# Mutating a minibinder against lactoylglutathione lyase

The target is lactoylglutathione lyase from Bacteroidaceae.

Target sequence: MLNEILFHHVGYVVADIRLSAAQFAQLGYVAGEILYDEGLQVELCYLTKEGAPLVELVHQLQSGSLEASLLHANGVMPYHLAYEALGFDKACEELLAQGYERLFAPVQVGALQGIRICYFHHPDAGYIELIEKR

Starting binder: SEAEEDRRYLNVWRNNSPEELLRGIDSSLRFYRSLREEGEISEENYEIIRRRLERYRAIVERSR

Co-folded model of the target and the binder:
Amino acid sequence: MLNEILFHHVGYVVADIRLSAAQFAQLGYVAGEILYDEGLQVELCYLTKEGAPLVELVHQLQSGSLEASLLHANGVMPYHLAYEALGFDKACEELLAQGYERLFAPVQVGALQGIRICYFHHPDAGYIELIEKR
Amino acid sequence: SEAEEDRRYLNVWRNNSPEELLRGIDSSLRFYRSLREEGEISEENYEIIRRRLERYRAIVERSR
């Protein structure tokens, strides 16, 4: 079993971060700064509410991405769960050992102070993100 | 509680300097003012959110 992972957020694919944040404001969420990461060509925005999981709004600018495909097929929807891992490399290796498919090599997110992330998929779990915990 | 709410928000940005966090909070305040002016949120919801963001800003200012 993975030790030292902590649930971080539910990820949402969105078409327009402003409009989605406005709808989540009706539900009591507060949006942080809308961030743009040039390396990943993605806009992201964290939403917080007491007693609720953190939500990450994700608008991927790249056509052909997973996010663009999900948005096209389903509209705005939750699509991944993310966990912080204190031992990031070990946690990634453990998911691979459990049969998860790694979607890409770990990347540093400049908009998030260079922390590393990686996405994984398993047919019985869907999409899981690991986030480096510093 | 307000303390738990504040901790959740601030923890998202724990890797940011106080200056970066203050700029982000101010960016969020401008964003919500824009939404209110465009009619995208109610006056009641705007005021609730503004008070929360102002509280976060005050906490960060005191910790500088």
């Amino acid at each position: 079993m993975l030790n030292e992972i902590l649930f971080h957020h539910v990820g949402y694919v969105v078409a327009d971060i402003r409009l989605s944040a406005a709808q989540f404001a009706q539900l009591g969420y507060v949006a942080g700064e809308i961030l743009y990461d040039e390396g990943l060509q993605v806009e992201l925005c964290y939403l917080t509410k007491e007693g609720a999981p953190l939500v990450e709004l994700v608008h991927q600018l790249q056509s052909g991405s997973l996010e663009a495909s999900l948005l096209h097929a389903n509209g705005v929807m939750p699509y991944h769960l993310a966990y912080e891992a204190l031992g990031f490399d070990k946690a990634c290796e453990e998911l691979l050992a459990q049969g998860y498919e790694r979607l890409f090599a770990p990347v540093q997110v400049g908009a998030l102070q260079g922390i590393r992330i990686c996405y994984f998929h398993h047919p019985d779990a869907g999409y899981i993100e690991l986030i480096e915990k510093r | 509680s307000e303390a738990e709410e504040d901790r959740r928000y601030l923890n998202v940005w724990r890797n940011n300097s106080p200056e970066e966090l203050l700029r982000g909070i101010d960016s969020s305040l401008r964003f919500y003012r824009s939404l209110r002016e465009e009619g995208e949120i109610s006056e009641e919801n705007y005021e609730i959110i503004r008070r929360r963001l102002e509280r976060y800003r005050a906490i960060v200012e005191r910790s500088r």

All structures and binding outcomes here come from computer predictions, not measurements.

## Glutamate 40 to isoleucine

Problem: The binder's Glu40, in the loop after helix 2, only grazes target Leu19 and Ala22. How does isoleucine fare here?

Solution: This variant is expected to be a weaker binder than the starting design, which remains the current lead. The model cannot place it confidently, so no contacts explain why.

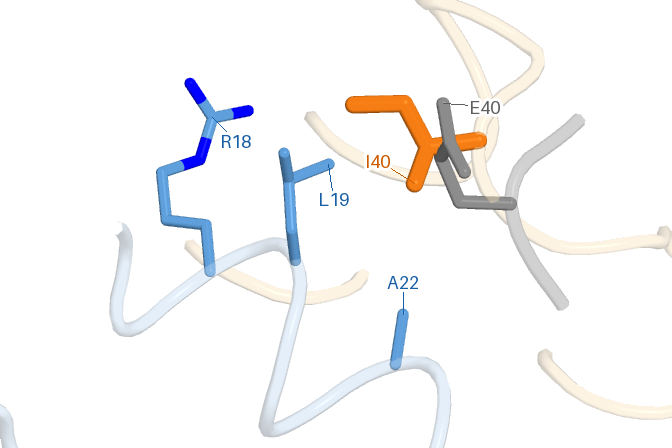
Glutamate 40 to isoleucine near target Arg18, Leu19 and Ala22, with the old side chain gray, the new one orange and target residues blue. Throughout, dashed lines are the polar contacts of just the one model drawn; a bond that most other predictions lack is treated as absent in the text.

## Glutamate 40 to leucine

Problem: What happens if the same Glu40, at the edge of target Leu19 and Ala22, becomes leucine?

Solution: Predicted binding is improved, and this variant becomes the current lead. Leu40 rests against target Leu19. Since isoleucine is just as hydrophobic, shape probably matters: leucine branches farther from the backbone and may fit more easily.

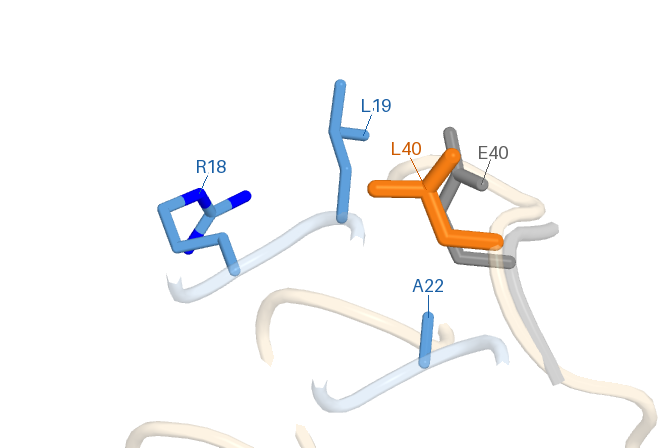
Glutamate 40 to leucine beside target Arg18, Leu19 and Ala22.

## Glycine 24 to lysine, serine 28 to isoleucine

Problem: In binder helix 2, Gly24 brushes target Glu33, while Ser28 hydrogen-bonds to the backbone of target Ala31, Gly32 and Glu33. What do lysine and isoleucine do here?

Solution: The calculation strongly disfavors the pair and finds no reliable pose. Isoleucine lacks serine's hydroxyl and lysine needs more room than glycine, so either could be responsible.

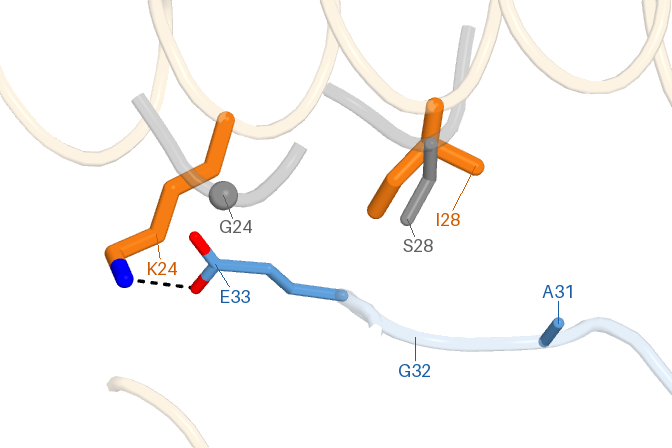
Glycine 24 to lysine and serine 28 to isoleucine, with target Ala31, Gly32 and Glu33.

## Aspartate 6 to threonine

Problem: Asp6, in binder helix 1, has no lasting contact with the target. Does changing it to threonine matter?

Solution: The mutation is expected to hurt badly, and the binder's placement becomes uncertain. The contacts offer no explanation.

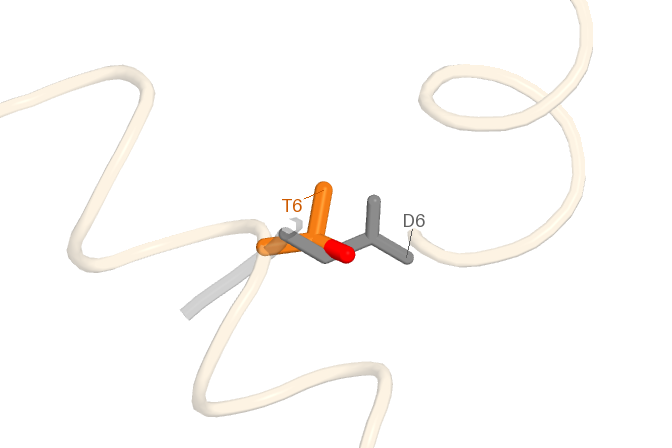
Aspartate 6 to threonine, with no target residue close enough to draw.

## Glycine 24 to arginine

Problem: The binder's Gly24 makes only glancing contact with target Glu33. How does arginine compare?

Solution: By the model, this variant is far less likely to bind, and it has no dependable pose. Arginine could in principle pair with glutamate, but both variants with a long, positive side chain here fare poorly, suggesting limited room.

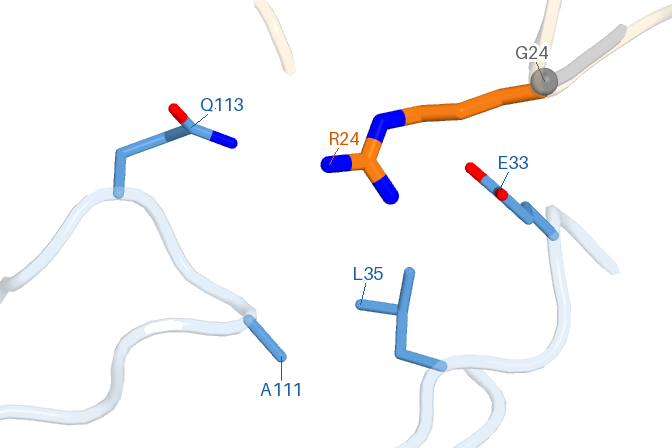
Glycine 24 to arginine, overlaid on the earlier pose, with target Glu33, Leu35, Ala111 and Gln113.

## Arginine 14 to glutamate, tyrosine 56 to phenylalanine

Problem: Binder loop residue Arg14 forms a salt bridge with target Glu84, close to the like-charged target Lys133. Tyr56, in binder helix 3, skims target Val30. What follows from glutamate at 14 and phenylalanine at 56?

Solution: Predicted binding is sharply reduced, with no trustworthy pose. Glutamate might suit Lys133 but would repel Glu84. That is a plausible cause, though the loss of tyrosine's hydroxyl is not tested separately.

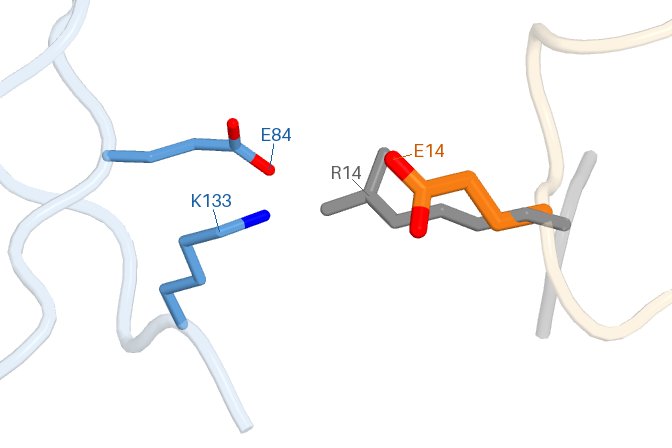
Arginine 14 to glutamate, with target Glu84 and Lys133.

## Phenylalanine 31 to methionine, glutamate 38 to tryptophan

Problem: In binder helix 2, Phe31 lies against target Arg18, Ala21 and Ile34, and Glu38 forms a salt bridge with Arg18. How do methionine and tryptophan compare?

Solution: A much weaker binder is expected, and the model settles on no clear arrangement. Giving up either the broad aromatic ring at 31 or the charge at 38 could account for it.

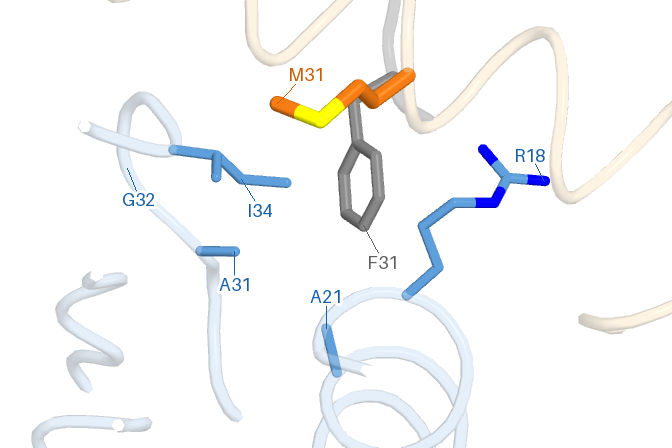
Phenylalanine 31 to methionine, overlaid on the earlier pose, with target Arg18, Ala21, Ala31, Gly32 and Ile34.

## Serine 28 to valine, leucine 40 to glutamine

Problem: The binder's Ser28 hydrogen-bonds to the target backbone from Ala31 to Glu33, and its Leu40 touches target Leu19. What if they become valine and glutamine?

Solution: Together they are expected to hurt greatly, leaving the pose in doubt. Valine cannot make serine's side-chain hydrogen bonds, and polar glutamine is a less natural partner for Leu19. Both may contribute.

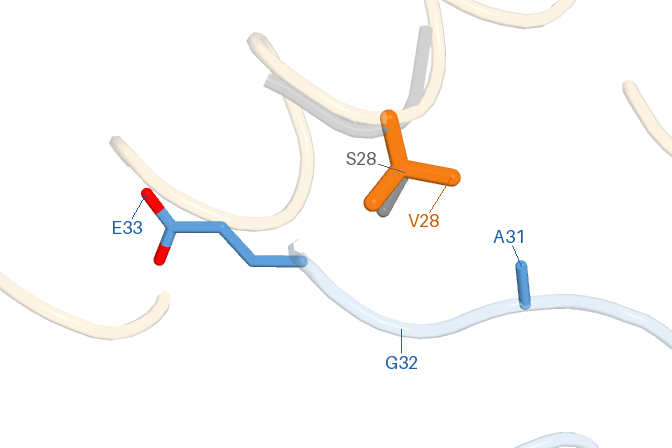
Serine 28 to valine, with target Ala31, Gly32 and Glu33.

## Asparagine 45 to isoleucine

Problem: Asn45, in binder helix 3, hardly reaches target Gln26. What does isoleucine change?

Solution: This variant is expected to be a stronger binder and takes over as the current lead. Ile45 sits against target Ala25 and Gln26, probably covering alanine's methyl group and the carbon stem of glutamine better than polar asparagine does.

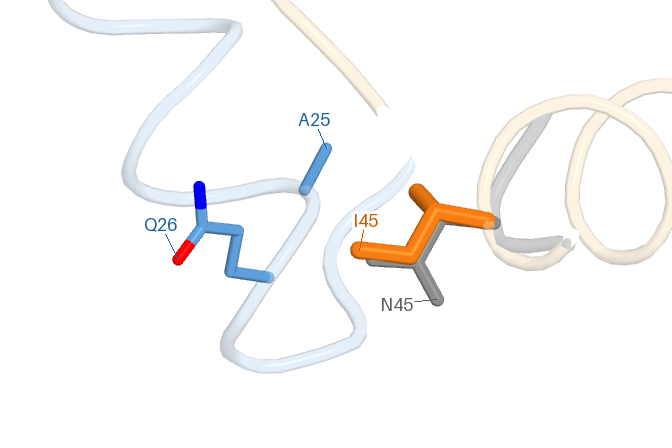
Asparagine 45 to isoleucine beside target Ala25 and Gln26.

## Arginine 8 to phenylalanine, arginine 14 to isoleucine

Problem: Arg8, in binder helix 1, hydrogen-bonds to the backbone of target Ala52, while the binder's Arg14 pairs with target Glu84. What is the effect of phenylalanine and isoleucine?

Solution: The model rates this variant much less likely to bind. Phe8 meets target Thr48, but Ile14 has no stable contact. Binder Ser1 also loses its hydrogen bond to target Glu50, and binder Val12 leaves target Tyr46. One new nonpolar contact apparently cannot offset these losses.

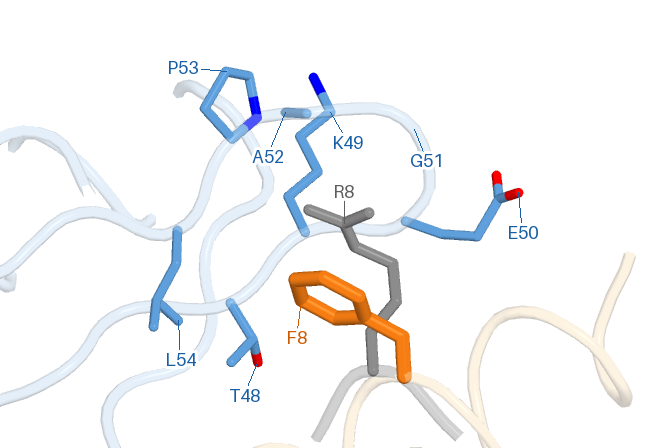
Arginine 8 to phenylalanine, with the target stretch from Thr48 to Leu54.

## Arginine 8 to glutamine, glutamate 38 to aspartate

Problem: The binder's Arg8 bonds to the backbone of target Ala52, and its Glu38 pairs with target Arg18. How do the shorter glutamine and aspartate perform?

Solution: The calculation favors the pair, giving a new current lead. Asp38 keeps the salt bridge, while Gln8 lightly touches the target from Thr48 to Ala52. These contacts do not clearly explain the gain, and neither mutation can be credited alone.

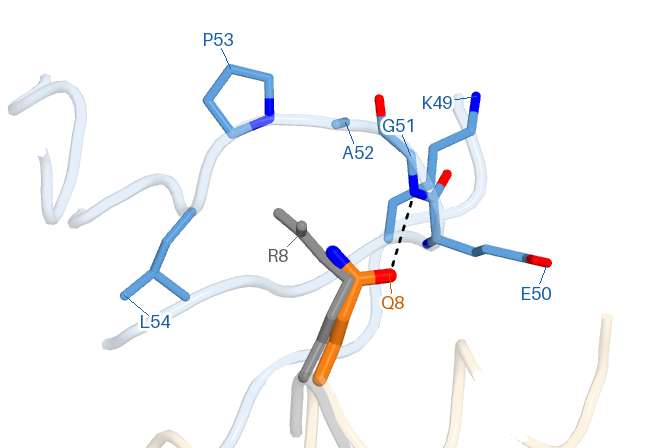
Arginine 8 to glutamine, with the target stretch from Lys49 to Leu54.

## Arginine 14 to histidine, arginine 52 to alanine

Problem: The binder's Arg14 forms its salt bridge with target Glu84. Arg52, in binder helix 3, hydrogen-bonds to the backbone of target Gly28 and leans on target Val30. What happens with histidine and alanine?

Solution: Predicted binding is reduced. His14 only brushes target Glu84 and Lys133, and Ala52 of the binder makes no consistent contact. Other contacts shift: binder Tyr9 gains target Val30 and Gly32, while binder Trp13 loses target Gly32 and Leu35. Shortening both arginines probably gives up more than the rearrangement recovers.

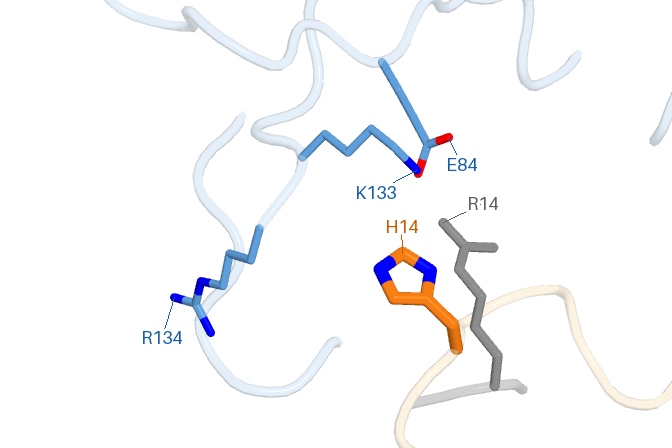
Arginine 14 to histidine, with target Glu84, Lys133 and Arg134.

## Isoleucine 45 to valine, isoleucine 49 to glutamate

Problem: In binder helix 3, Ile45 covers target Ala25 and Gln26, and Ile49 covers target Ala25 and Val30. How does the model respond to valine and glutamate?

Solution: The pair is heavily disfavored by the calculation, and no convincing pose emerges. Glutamate would put a charge on a nonpolar patch, a likely cost, though valine's shorter reach may also matter.

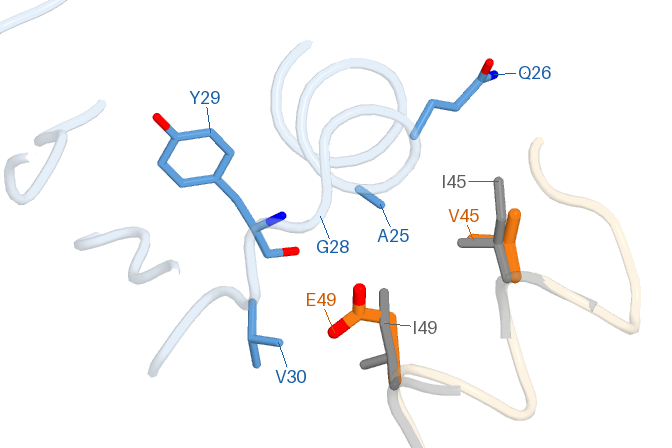
Isoleucine 45 to valine and isoleucine 49 to glutamate, overlaid on the earlier pose, with target Ala25, Gln26, Gly28, Tyr29 and Val30.

## Serine 34 to tryptophan, leucine 35 to tryptophan

Problem: In binder helix 2, Ser34 hydrogen-bonds to target Arg18, and Leu35 nestles against target Arg18 and Ala22. What do two tryptophans do?

Solution: This variant is expected to be a far weaker binder, with its position unresolved. The large rings may crowd the target helix, and serine's hydroxyl is gone too.

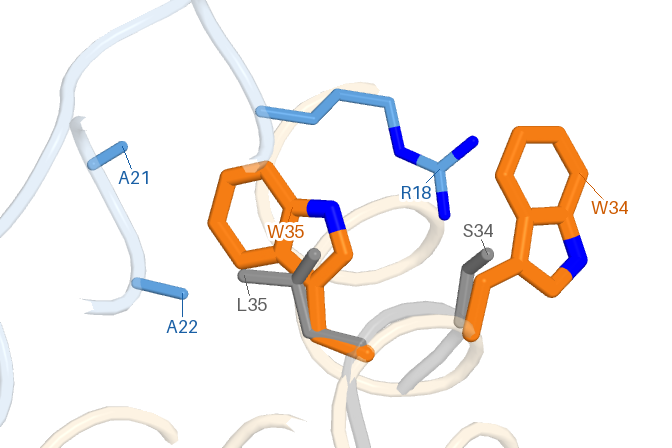
Serine 34 and leucine 35 to tryptophan, with target Arg18, Ala21 and Ala22.

## Aspartate 6 to threonine, isoleucine 59 to alanine

Problem: Neither Asp6 in binder helix 1 nor Ile59 in helix 3 contacts the target consistently. What comes of threonine and alanine together?

Solution: They are expected to help, and the variant becomes the current lead. Neither new residue holds a target contact, but binder Tyr9 now meets target Gly32, hinting at an indirect effect. Thr6 alone was strongly disfavored in an earlier lead, so the difference could reflect Ala59 or the mutations adopted since.

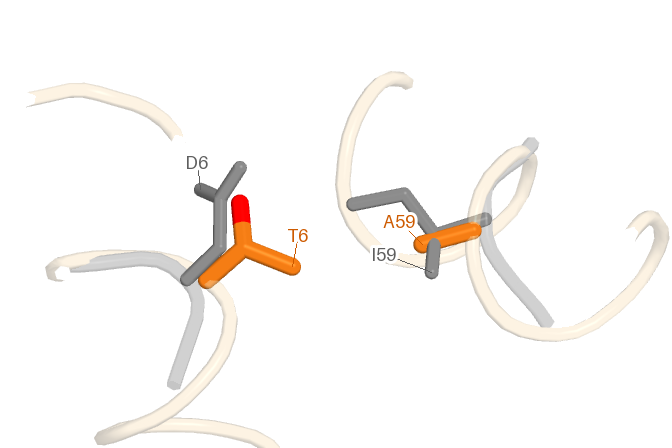
Aspartate 6 to threonine and isoleucine 59 to alanine, with no target residue close enough to draw.

## Isoleucine 45 to alanine, leucine 53 to isoleucine

Problem: In binder helix 3, Ile45 rests on target Ala25 and Gln26, and Leu53 on target Val30. How do alanine and isoleucine fare?

Solution: By the model, this variant is less likely to bind. Ile53 still touches Val30, but Ala45 loses steady contact, and binder Ile49 slips off Ala25 and Val30. Alanine is plausibly too small, although the change at 53 could also shift the helix.

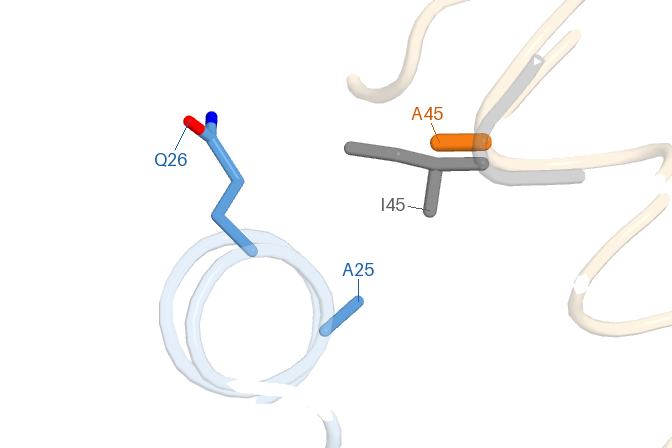
Isoleucine 45 to alanine, with target Ala25 and Gln26.

## Glutamate 5 to aspartate

Problem: Glu5, in binder helix 1, lies against target Glu50. What difference does aspartate make?

Solution: Predicted binding is essentially unchanged, so the current lead stays. Asp5 keeps the contact, though binder Gln8 no longer rests on Glu50. Either acid's length seems acceptable here.

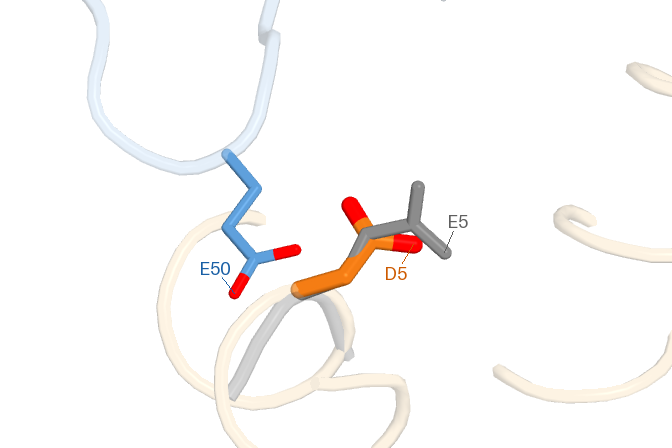
Glutamate 5 to aspartate beside target Glu50.

## The final design

The best design carries Thr6, Gln8, Asp38, Leu40, Ile45 and Ala59. It is expected to be a much stronger binder than the start, and its interface is modelled with confidence. In this complex, binder Gln8 hydrogen-bonds to the backbone of target Lys49, Gly51 and Ala52.

Final binder: SEAEETRQYLNVWRNNSPEELLRGIDSSLRFYRSLREDGLISEEIYEIIRRRLERYRAAVERSR

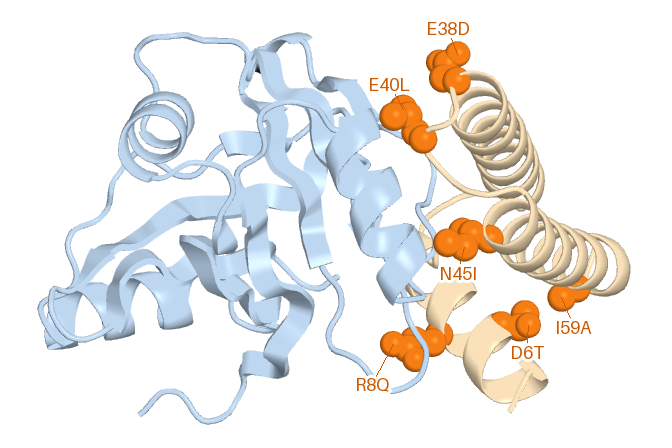
The final complex, with the target pale blue, the binder pale orange and side chains that differ from the start as orange spheres.

## What this target wants

The predictions favor well-fitted hydrophobic side chains along the target helix and nearby Val30. Single mutations support binder Leu40 against target Leu19, and binder Ile45 against target Ala25 and Gln26. The binder's Phe31, Leu35, Ile49 and Leu53 extend that surface, while its Val12 and Trp13, never mutated, cover target Tyr46.

They also favor keeping the binder's polar anchors, though this evidence comes from paired mutations. These are serine at 28 and arginine at 52 for the target backbone, arginine at 14 for target Glu84, and serine at 34 and an acid at 38 for target Arg18. Glutamine fits at position 8.

The model disfavors variants with long, positive side chains at binder position 24, isoleucine at 40, paired tryptophans at 34 and 35, or smaller or charged residues in the 45 and 49 patch. Positions away from the interface also need checking, since their predicted effect can depend on the rest of the sequence.